The starting design was an antibody Fv modelled against a largely helical surface of homeobox protein HD-3 from Encephalitozoon cuniculi. All structures and effects on binding described here were computed, not measured.

Target sequence: MSRKESKAPRTRMTAGQTRVLMSFFKDNPFPSTTAREKLSKVLGVGPRTVQIWFQNQRQKARGQAKVSDREEGPRACTGSECLGKLCILACAAISRMEEEAAWNLGH

Starting design: VH: QVQLVQSGAEVKKPGASVKVSCKGSGYDFTKYFIHWVRQAPGQRLEWIGEILPLVSYTRYNQKFKGRVTLTVDISASTAYMELSSLRSEDTAVYYCARAGIETWAFDIWGQGTLVTVSS VL: DVVMTQSPLSLPVTPGEPASISCRSSQSLVDSYGIRVLNWYLQKPGQSPQLLIYGISNRASGVPDRFSGSGSGTDFTLKISRVEAEDVGVYYCMQYSVDSATFGQGTKVEIK

Predicted starting complex, target first:
Amino acid sequence: MSRKESKAPRTRMTAGQTRVLMSFFKDNPFPSTTAREKLSKVLGVGPRTVQIWFQNQRQKARGQAKVSDREEGPRACTGSECLGKLCILACAAISRMEEEAAWNLGH
Amino acid sequence: QVQLVQSGAEVKKPGASVKVSCKGSGYDFTKYFIHWVRQAPGQRLEWIGEILPLVSYTRYNQKFKGRVTLTVDISASTAYMELSSLRSEDTAVYYCARAGIETWAFDIWGQGTLVTVSS
Amino acid sequence: DVVMTQSPLSLPVTPGEPASISCRSSQSLVDSYGIRVLNWYLQKPGQSPQLLIYGISNRASGVPDRFSGSGSGTDFTLKISRVEAEDVGVYYCMQYSVDSATFGQGTKVEIK
């Protein structure tokens, strides 16, 4: 299923908002939930928009660094049956921890 | 009216520290950067660093890294710059200025604080 | 490190005549993290600096239309179409980016 079947509105950051986010990203590529909420308040955008921006920016930086695809958050939970909501949430948390560790080693 | 009011002049000896305050009024203090800029006698303006109050994000000119600390007291709408291990070369007027997120331009400046470092 | 170089450093002017100040950066205003901002400030005698132009060409609030900014790449210009006595002071260009913030040396404008 491909192609962005969703027509959800896309909120585009202004140049000024992007400069703030880039400044923060340089030293804080994995902001806490509290940091994202404060950024959301300062920038006048939703916290999920901030979260997605950081996720996308990390993927962009990772592609430019030519990291091994082996080190991409291993298929935690995908190599085995990850059933139930709690298991899915635990796998996502583990993947985020692994992503941050890999970032720190490569940066 | 929008303004930034700084603390008064200071005289310090080499090796001491100084802490300059910058109180904002007339605007939402949490929505703007506060920058610090200095000007030694006869010299150009020199950027020291910035703080974004609500997020507590700071960035420093590498020249001052390790000697400067920027902080804020949001409830008092006041920013602080502390410079340690003072030298005679740190004698300057120290300015605070705010910058909007959309312009990244210093549109309001404090009146300046003279810091004199002498034996 | 980005170096901003202004010329001239001293600019004696006659009221009513045009003036032009050049600012050159050692690096383009586009960097690996995004766009640098190029601003102009005026410091009148005995005063704090004040914003004149932001983002190369935008006049700040309250700045007369005799002031204009232009440029691209590494070369930027501030022009005053008709200098007035109150325009004396030191003019600074400044770049500001996610990596750094740097002022030029200043251009002292004075009435001759």
């Amino acid at each position: 299923m491909s192609r962005k079947e969703s027509k959800a509105p896309r909120t585009r950051m202004t140049a000024g908002q992007t400069r703030v986010l880039m400044s923060f990203f340089k030293d804080n590529p994995f902001p806490s939930t509290t940091a994202r909420e404060k950024l959301s308040k300062v920038l006048g955008v939703g916290p999920r928009t901030v979260q997605i921006w950081f996720q996308n920016q990390r993927q962009k930086a990772r592609g430019q660094a030519k990291v091994s695809d082996r080190e991409e958050g291993p298929r935690a939970c995908t190599g085995s049956e990850c059933l139930g909501k709690l298991c899915i949430l635990a796998c996502a948390a583990i993947s985020r921890m692994e992503e941050e560790a890999a970032w720190n080693l490569g940066h | 009216q929008v303004q930034l009011v700084q603390s008064g002049a200071e005289v310090k000896k080499p090796g001491a520290s100084v802490k300059v305050s910058c109180k904002g009024s007339g605007y939402d203090f949490t929505k703007y950067f506060i920058h610090w800029v200095r000007q030694a006698p006869g010299q150009r303006l020199e950027w020291i660093g910035e703080i974004l109050p609500l997020v507590s994000y700071t960035r420093y000119n590498q020249k001052f890294k390790g000697r400067v600390t920027l902080t804020v007291d949001i409830s008092a709408s006041t920013a602080y710059m502390e410079l340690s291990s003072l030298r005679s070369e740190d004698t300057a007027v120290y300015y605070c200025a705010r910058a909007g997120i959309e312009t990244w331009a210093f549109d309001i400046w404090g009146q300046g604080t003279l810091v004199t470092v002498s034996s | 490190d980005v170096v901003m170089t202004q010329s001239p450093l001293s600019l004696p002017v006659t009221p009513g005549e045009p003036a032009s100040i050049s600012c050159r950066s050692s690096q383009s205003l586009v960097d690996s993290y995004g766009i640098r901002v190029l601003n102009w400030y005026l410091q009148k005698p005995g005063q704090s600096p004040q914003l004149l132009i932001y983002g190369i060409s935008n006049r700040a609030s309250g700045v007369p239309d005799r002031f204009s900014g232009s440029g691209s790449g590494t070369d930027f210009t501030l022009k005053i179409s008709r200098v007035e006595a109150e325009d004396v002071g030191v003019y600074y260009c400044m770049q500001y980016s996610v990596d750094s913030a740097t002022f030029g040396q200043g251009t002292k404008v004075e009435i001759k």

Residues are numbered sequentially along each chain, not by an antibody scheme. In CDR-H2, heavy-chain Leu52, Leu54 and Val55 covered a patch formed by target Phe24, Lys38, Leu39, Lys41 and Val42, while heavy-chain Tyr57 lay against target Ser23 and Phe24. Heavy-chain Phe33, Ile101 and Trp104 converged on target Val20, and heavy-chain Glu102 reached target Thr14 and Arg19. The light chain met target Arg19, Met22 and Ser23, and its Asp99 formed a salt bridge with target Lys26.

## Variant 1

Heavy-chain p.Thr103Tyr enlarged a CDR-H3 residue that only grazed target Arg19. The ranking was essentially unchanged, and the starting sequence remained the working design. The tyrosine found no lasting contact, so its ring probably had little to contribute.

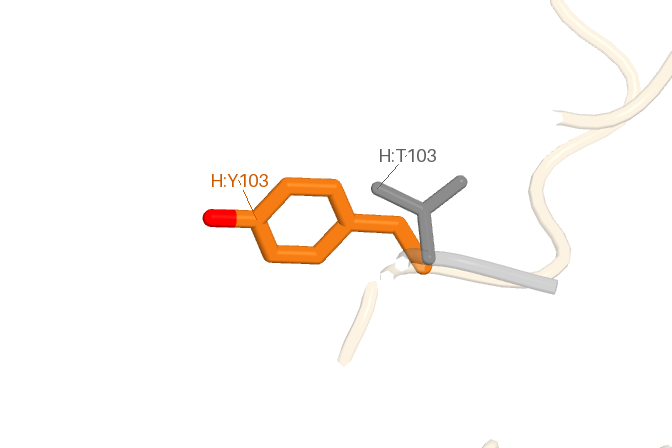
Heavy-chain p.Thr103Tyr, with the old side chain gray and the new one orange; target residues, blue in close-ups, are too distant to appear here. Dashes in these pictures mark polar contacts in a single prediction; a bond that most other predictions lack is treated as absent in the text.

## Variant 2

Heavy-chain p.Val55Phe + light-chain p.Tyr33Phe altered a valine resting on target Phe24, Lys38 and Leu39 and a tyrosine touching target Met22. The pair was predicted to diminish binding and was dropped. The complex could not be modelled reliably. Crowding by the larger ring at heavy-chain position 55 was plausible, but neither change was tested alone.

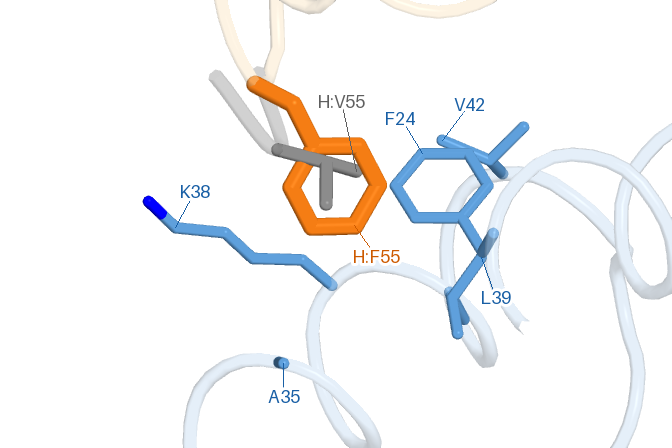
Heavy-chain p.Val55Phe near target Phe24, Lys38, Leu39 and Val42.

## Variant 3

Heavy-chain p.Val55Gly + p.Glu102Arg removed the same valine side chain and reversed the charge of a residue hydrogen-bonded to target Thr14 and, through its backbone, Arg19. Predicted affinity fell sharply, and neither change was kept. No dependable binding geometry emerged. Lost nonpolar packing, a looser loop or positive charge near a basic target segment could each have contributed.

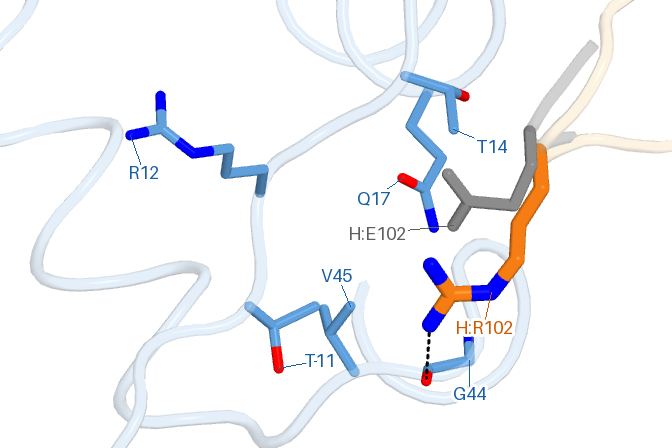
Heavy-chain p.Glu102Arg near target Arg12, Thr14 and Gln17, with the previous binder superimposed on the new pose.

## Variant 4

Heavy-chain p.Phe33Trp expanded the CDR-H1 ring that sat on target Val20. This variant probably ranked lower and was set aside. Tryptophan still met Val20, but heavy-chain Ile101 lost target Val42 and Leu43, suggesting that the bulk disturbed neighbouring packing despite new polar contacts elsewhere.

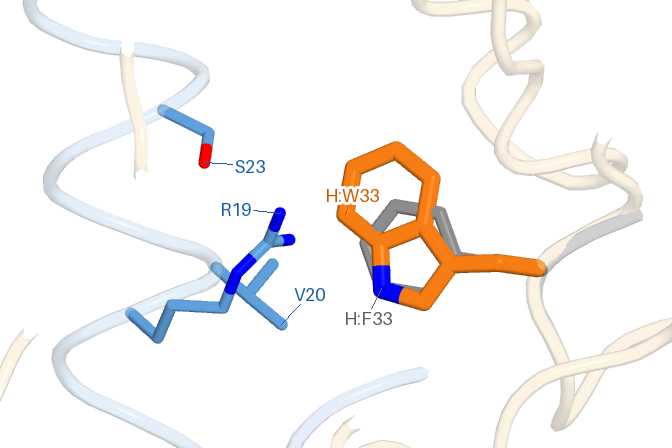
Heavy-chain p.Phe33Trp beside target Arg19, Val20 and Ser23.

## Variant 5

Heavy-chain p.Glu102His replaced the acid bonded to target Thr14 and Arg19 with a largely neutral ring. The modelled interaction got weaker, so glutamate stayed. Histidine hydrogen-bonded to target Thr14 and touched Gln17, but the backbone bond to Arg19 and some CDR-H2 contacts disappeared. Losing the negative charge may have mattered on this basic surface.

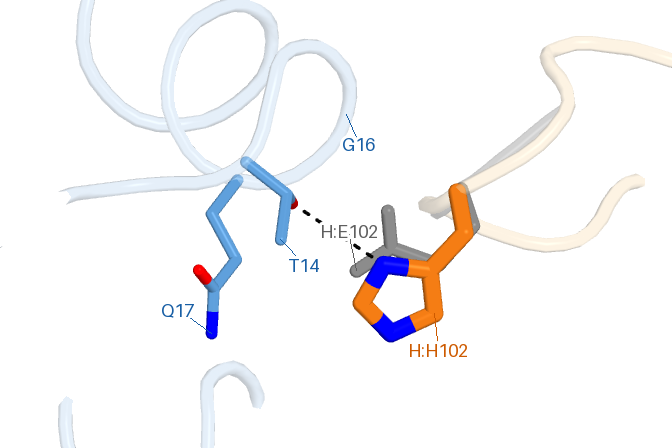
Heavy-chain p.Glu102His with target Thr14, Gly16 and Gln17.

## Variant 6

Heavy-chain p.Tyr57His shortened a residue that lay on target Ser23 and Phe24 and bonded to the Ser23 backbone. Predicted affinity rose greatly, and this became the working design. Histidine preserved those contacts and added a hydrogen bond to the serine side chain, which heavy-chain Arg59 also engaged. A compact ring with polar nitrogens apparently suited this serine and its aromatic neighbour.

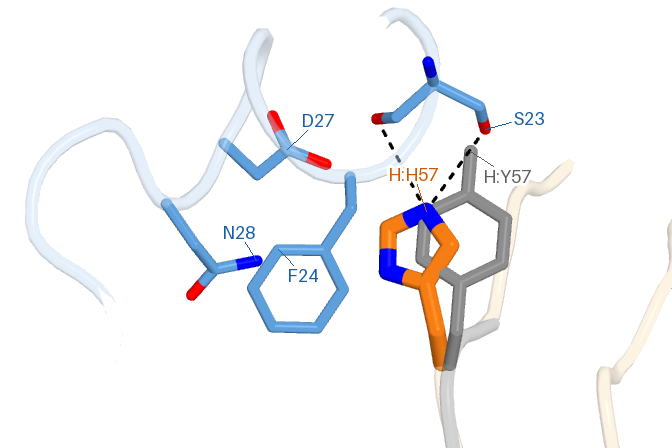
Heavy-chain p.Tyr57His near target Ser23, Phe24 and Asp27, with the previous binder overlaid on the new pose.

## Variant 7

Heavy-chain p.Thr103Asn changed a residue that had no persistent target contact. The variant ranked slightly lower and was not retained. Asparagine likewise stayed clear of the target, and the contacts gained elsewhere did not explain the decline.

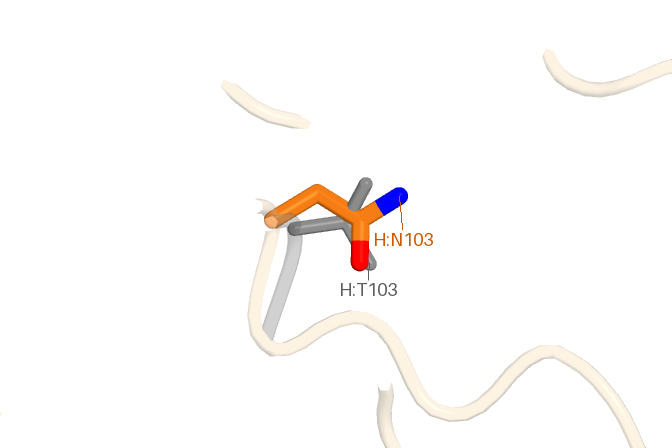
Heavy-chain p.Thr103Asn, with no target residue near enough to draw.

## Variant 8

Heavy-chain p.Glu102Asp shortened the acid that hydrogen-bonded to target Thr14. Predicted affinity held steady, and the working design kept glutamate. Aspartate only brushed target Thr14, Gly16 and Arg19. Taken with the histidine result, this suggested that charge mattered more than the Thr14 bond, although a new salt bridge between heavy-chain Arg59 and target Asp27 may have compensated.

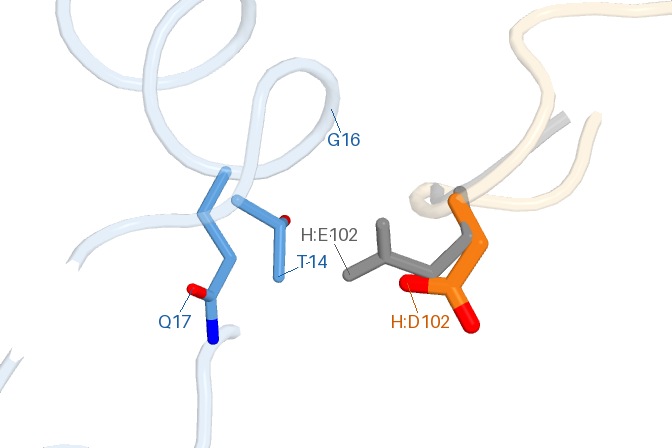
Heavy-chain p.Glu102Asp with target Thr14, Gly16 and Gln17.

## Variant 9

Light-chain p.Ile35Phe placed a ring where CDR-L1 touched target Arg19 and Met22. It ranked level with the working design and was not adopted. Phenylalanine lay across target Ala15, Thr18 and Arg19, apparently trading one patch of packing for a comparable one.

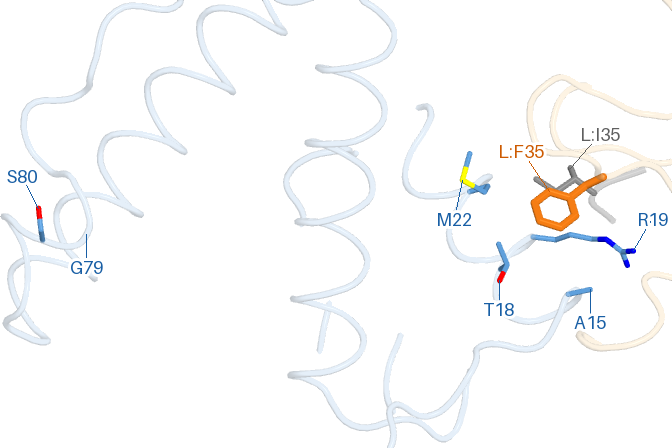
Light-chain p.Ile35Phe near target Ala15, Thr18, Arg19 and Met22.

## Variant 10

Heavy-chain p.Thr30Met + p.His57Gln replaced a threonine skimming target Val42 and the histidine engaging target Ser23 and Phe24. The combination was predicted to destabilize the complex severely and was discarded. Methionine made only marginal contact with target Lys41 and Val42. Glutamine reproduced the histidine's contacts, but heavy-chain Val55 lost target Phe24 and heavy-chain Arg59 lost target Ser23. Ring shape may therefore have mattered beyond hydrogen bonding, though the methionine could not be excluded as a cause.

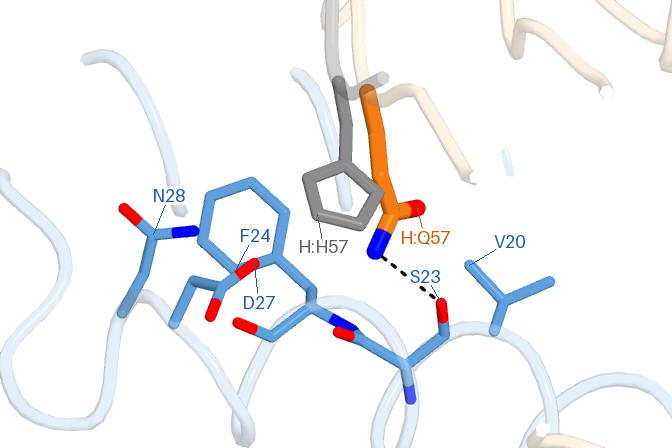
Heavy-chain p.His57Gln near target Val20, Ser23, Phe24 and Asp27.

## Variant 11

Heavy-chain p.Trp104Gly + light-chain p.Arg36Pro removed a large ring lying on target Arg19 and Val20 and an arginine with no stable target contact. The pair was predicted to boost binding, and both changes were carried forward. Glycine scarcely reached target Arg19 and proline made no lasting contact, while heavy-chain Leu52 gained target Val20. Relieved crowding, altered loop shape or reduced positive charge might have helped, but the two changes were not separated.

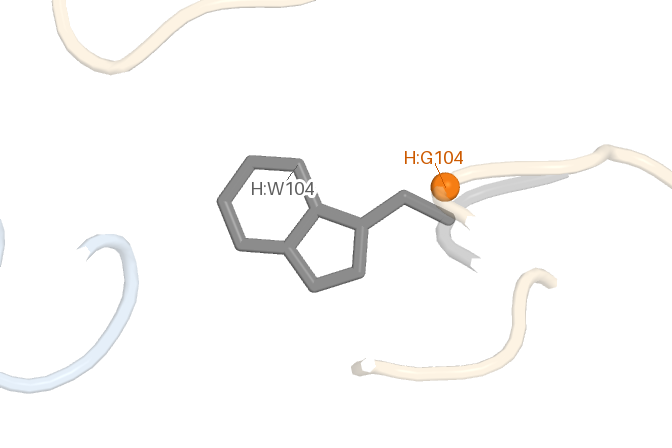
Heavy-chain p.Trp104Gly, with the previous binder overlaid on the new pose and no target residue within drawing range.

## Variant 12

Light-chain p.Tyr33Val trimmed a ring that now rested on target Thr18 and Met22. The modelled interaction got slightly stronger, and the change joined the working design. Valine hardly touched Met22, but light-chain Ile35, Tyr96 and Val98 gained contacts with target Thr18, Arg19 and Ser23, respectively. The smaller residue may have let its neighbours settle against the helix.

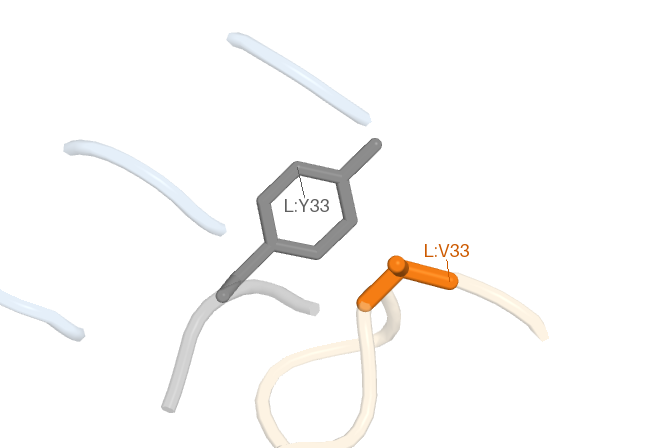
Light-chain p.Tyr33Val, with the previous binder superimposed on the new pose and no target residue close enough to show.

## Variant 13

Heavy-chain p.His57Tyr + light-chain p.Ile35Leu restored tyrosine in place of the histidine on target Ser23 and Phe24, and reshaped a residue contacting target Ala15, Thr18 and Arg19. Predicted affinity fell, and the pair was rejected. Tyrosine kept the histidine's partners, while leucine shifted to target Thr18 and Met22 and retained a backbone bond to Arg19. The result fitted the earlier preference for histidine, although leucine may have shared responsibility.

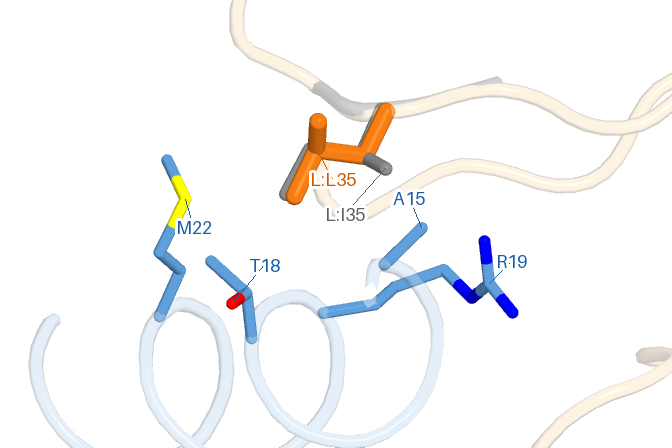
Light-chain p.Ile35Leu beside target Ala15, Thr18, Arg19 and Met22.

## Variant 14

Light-chain p.Val33Met lengthened a side chain in glancing contact with target Met22. The ranking barely moved, so valine remained. Methionine only skimmed target Met22 and Gln64, and probably buried little extra surface.

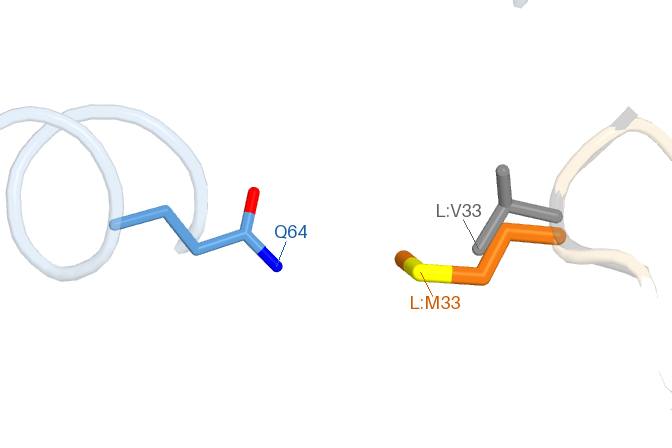
Light-chain p.Val33Met with target Gln64.

## Variant 15

Light-chain p.Ser97Asp put an acid at a CDR-L3 position on the fringe of target Arg19. Predicted binding was about the same, and serine was kept. Aspartate stayed equally peripheral and formed no salt bridge, suggesting that a nearby opposite charge was not enough without suitable geometry.

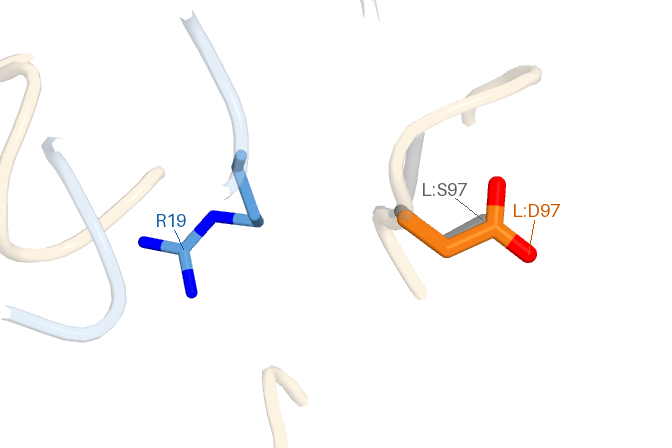
Light-chain p.Ser97Asp near target Arg19.

## Variant 16

Light-chain p.Ile35Asn made a polar residue of one lying against target Ala15, Thr18 and Arg19. The modelled interaction was of similar strength, and the change was not taken up. Asparagine touched target Ala15, hydrogen-bonded to its backbone and preserved its own backbone bond to Arg19. The new bond may have offset the reduced packing.

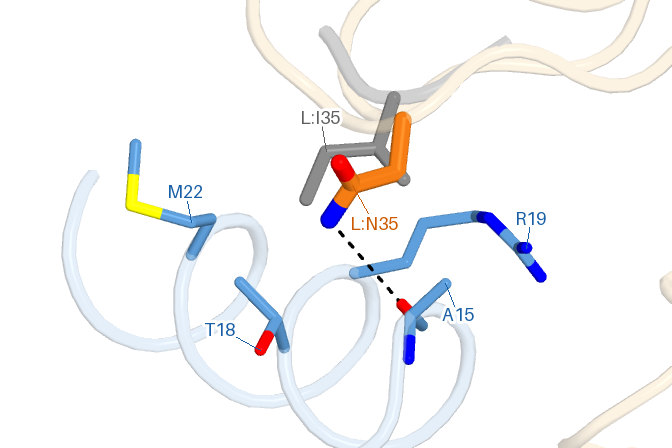
Light-chain p.Ile35Asn with target Ala15, Thr18, Arg19 and Met22.

## Variant 17

Heavy-chain p.Leu54Gln + light-chain p.Val33Met replaced a leucine spanning target Lys38, Lys41 and Val42 and the valine grazing target Met22. The variant ranked alongside the working design and did not displace it. Glutamine retained target Lys38 and Val42, methionine reached target Thr14 and Ala15, and light-chain Asp31 formed a salt bridge with target Arg19. Light-chain Ile35 lost its backbone bond to that arginine, so gains and losses may have cancelled.

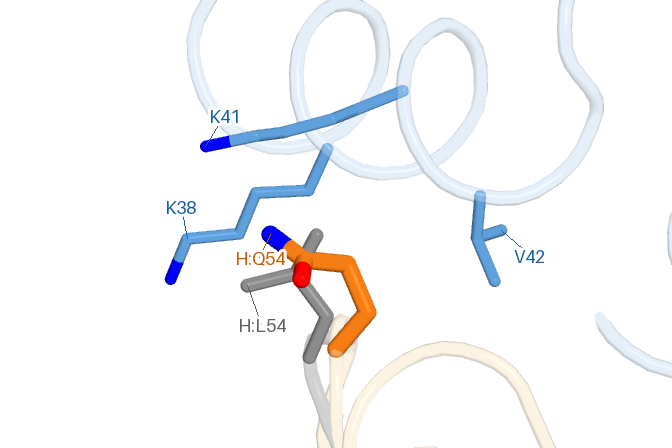
Heavy-chain p.Leu54Gln beside target Lys38, Lys41 and Val42.

## Variant 18

Light-chain p.Val98Ile added a carbon to a residue seated on target Arg19, Met22 and Ser23. Predicted affinity was effectively unaltered, and valine stayed. Isoleucine met the same residues, suggesting that the extra bulk was accommodated without benefit.

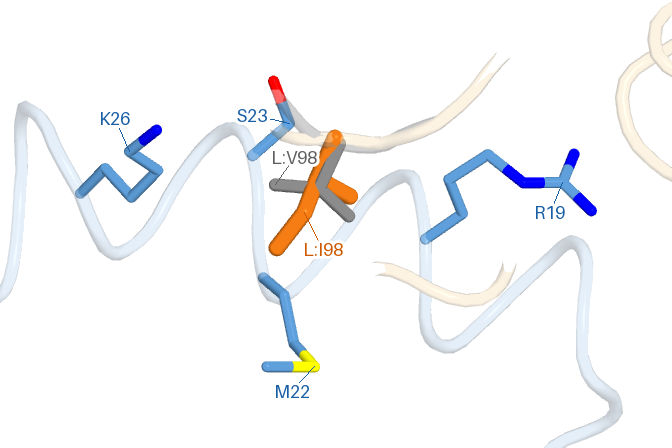
Light-chain p.Val98Ile near target Arg19, Met22, Ser23 and Lys26.

## Final design and target preferences

The best design was variant 12, which ranked far higher than the start. It carried heavy-chain p.Tyr57His + p.Trp104Gly and light-chain p.Tyr33Val + p.Arg36Pro.

Final design: VH: QVQLVQSGAEVKKPGASVKVSCKGSGYDFTKYFIHWVRQAPGQRLEWIGEILPLVSHTRYNQKFKGRVTLTVDISASTAYMELSSLRSEDTAVYYCARAGIETGAFDIWGQGTLVTVSS VL: DVVMTQSPLSLPVTPGEPASISCRSSQSLVDSVGIPVLNWYLQKPGQSPQLLIYGISNRASGVPDRFSGSGSGTDFTLKISRVEAEDVGVYYCMQYSVDSATFGQGTKVEIK

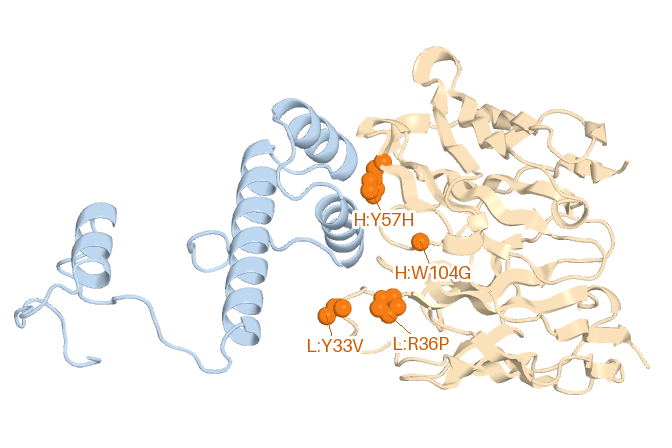
The final complex, with the target pale blue, the binder pale orange and side chains that differ from the start shown as orange spheres.

The predictions favored a nonpolar core edged with polar contacts. Heavy-chain Phe33, Leu52, Leu54, Val55 and Ile101 covered the surface around target Val20, Phe24, Leu39, Val42 and Leu43. Light-chain Ile35, Tyr96 and Val98 gathered around target Arg19, and light-chain Asp99 paired with target Lys26. The clearest preference was for histidine at heavy-chain position 57, against target Ser23 and Phe24. An acid of either length was favored at heavy-chain position 102, as was heavy-chain Gly104 together with light-chain Pro36. At light-chain position 33, valine was slightly preferred to tyrosine and methionine did about as well, while light-chain position 35 tolerated both aromatic and polar replacements.

The predictions disfavored histidine at heavy-chain position 102, probably tryptophan at heavy-chain position 33 and, slightly, asparagine at heavy-chain position 103. Phenylalanine or glycine at heavy-chain position 55, glutamine at 57 and arginine at 102 also warranted caution, although each was seen only alongside another change. Simply adding bulk or charge at the rim brought no predicted gain.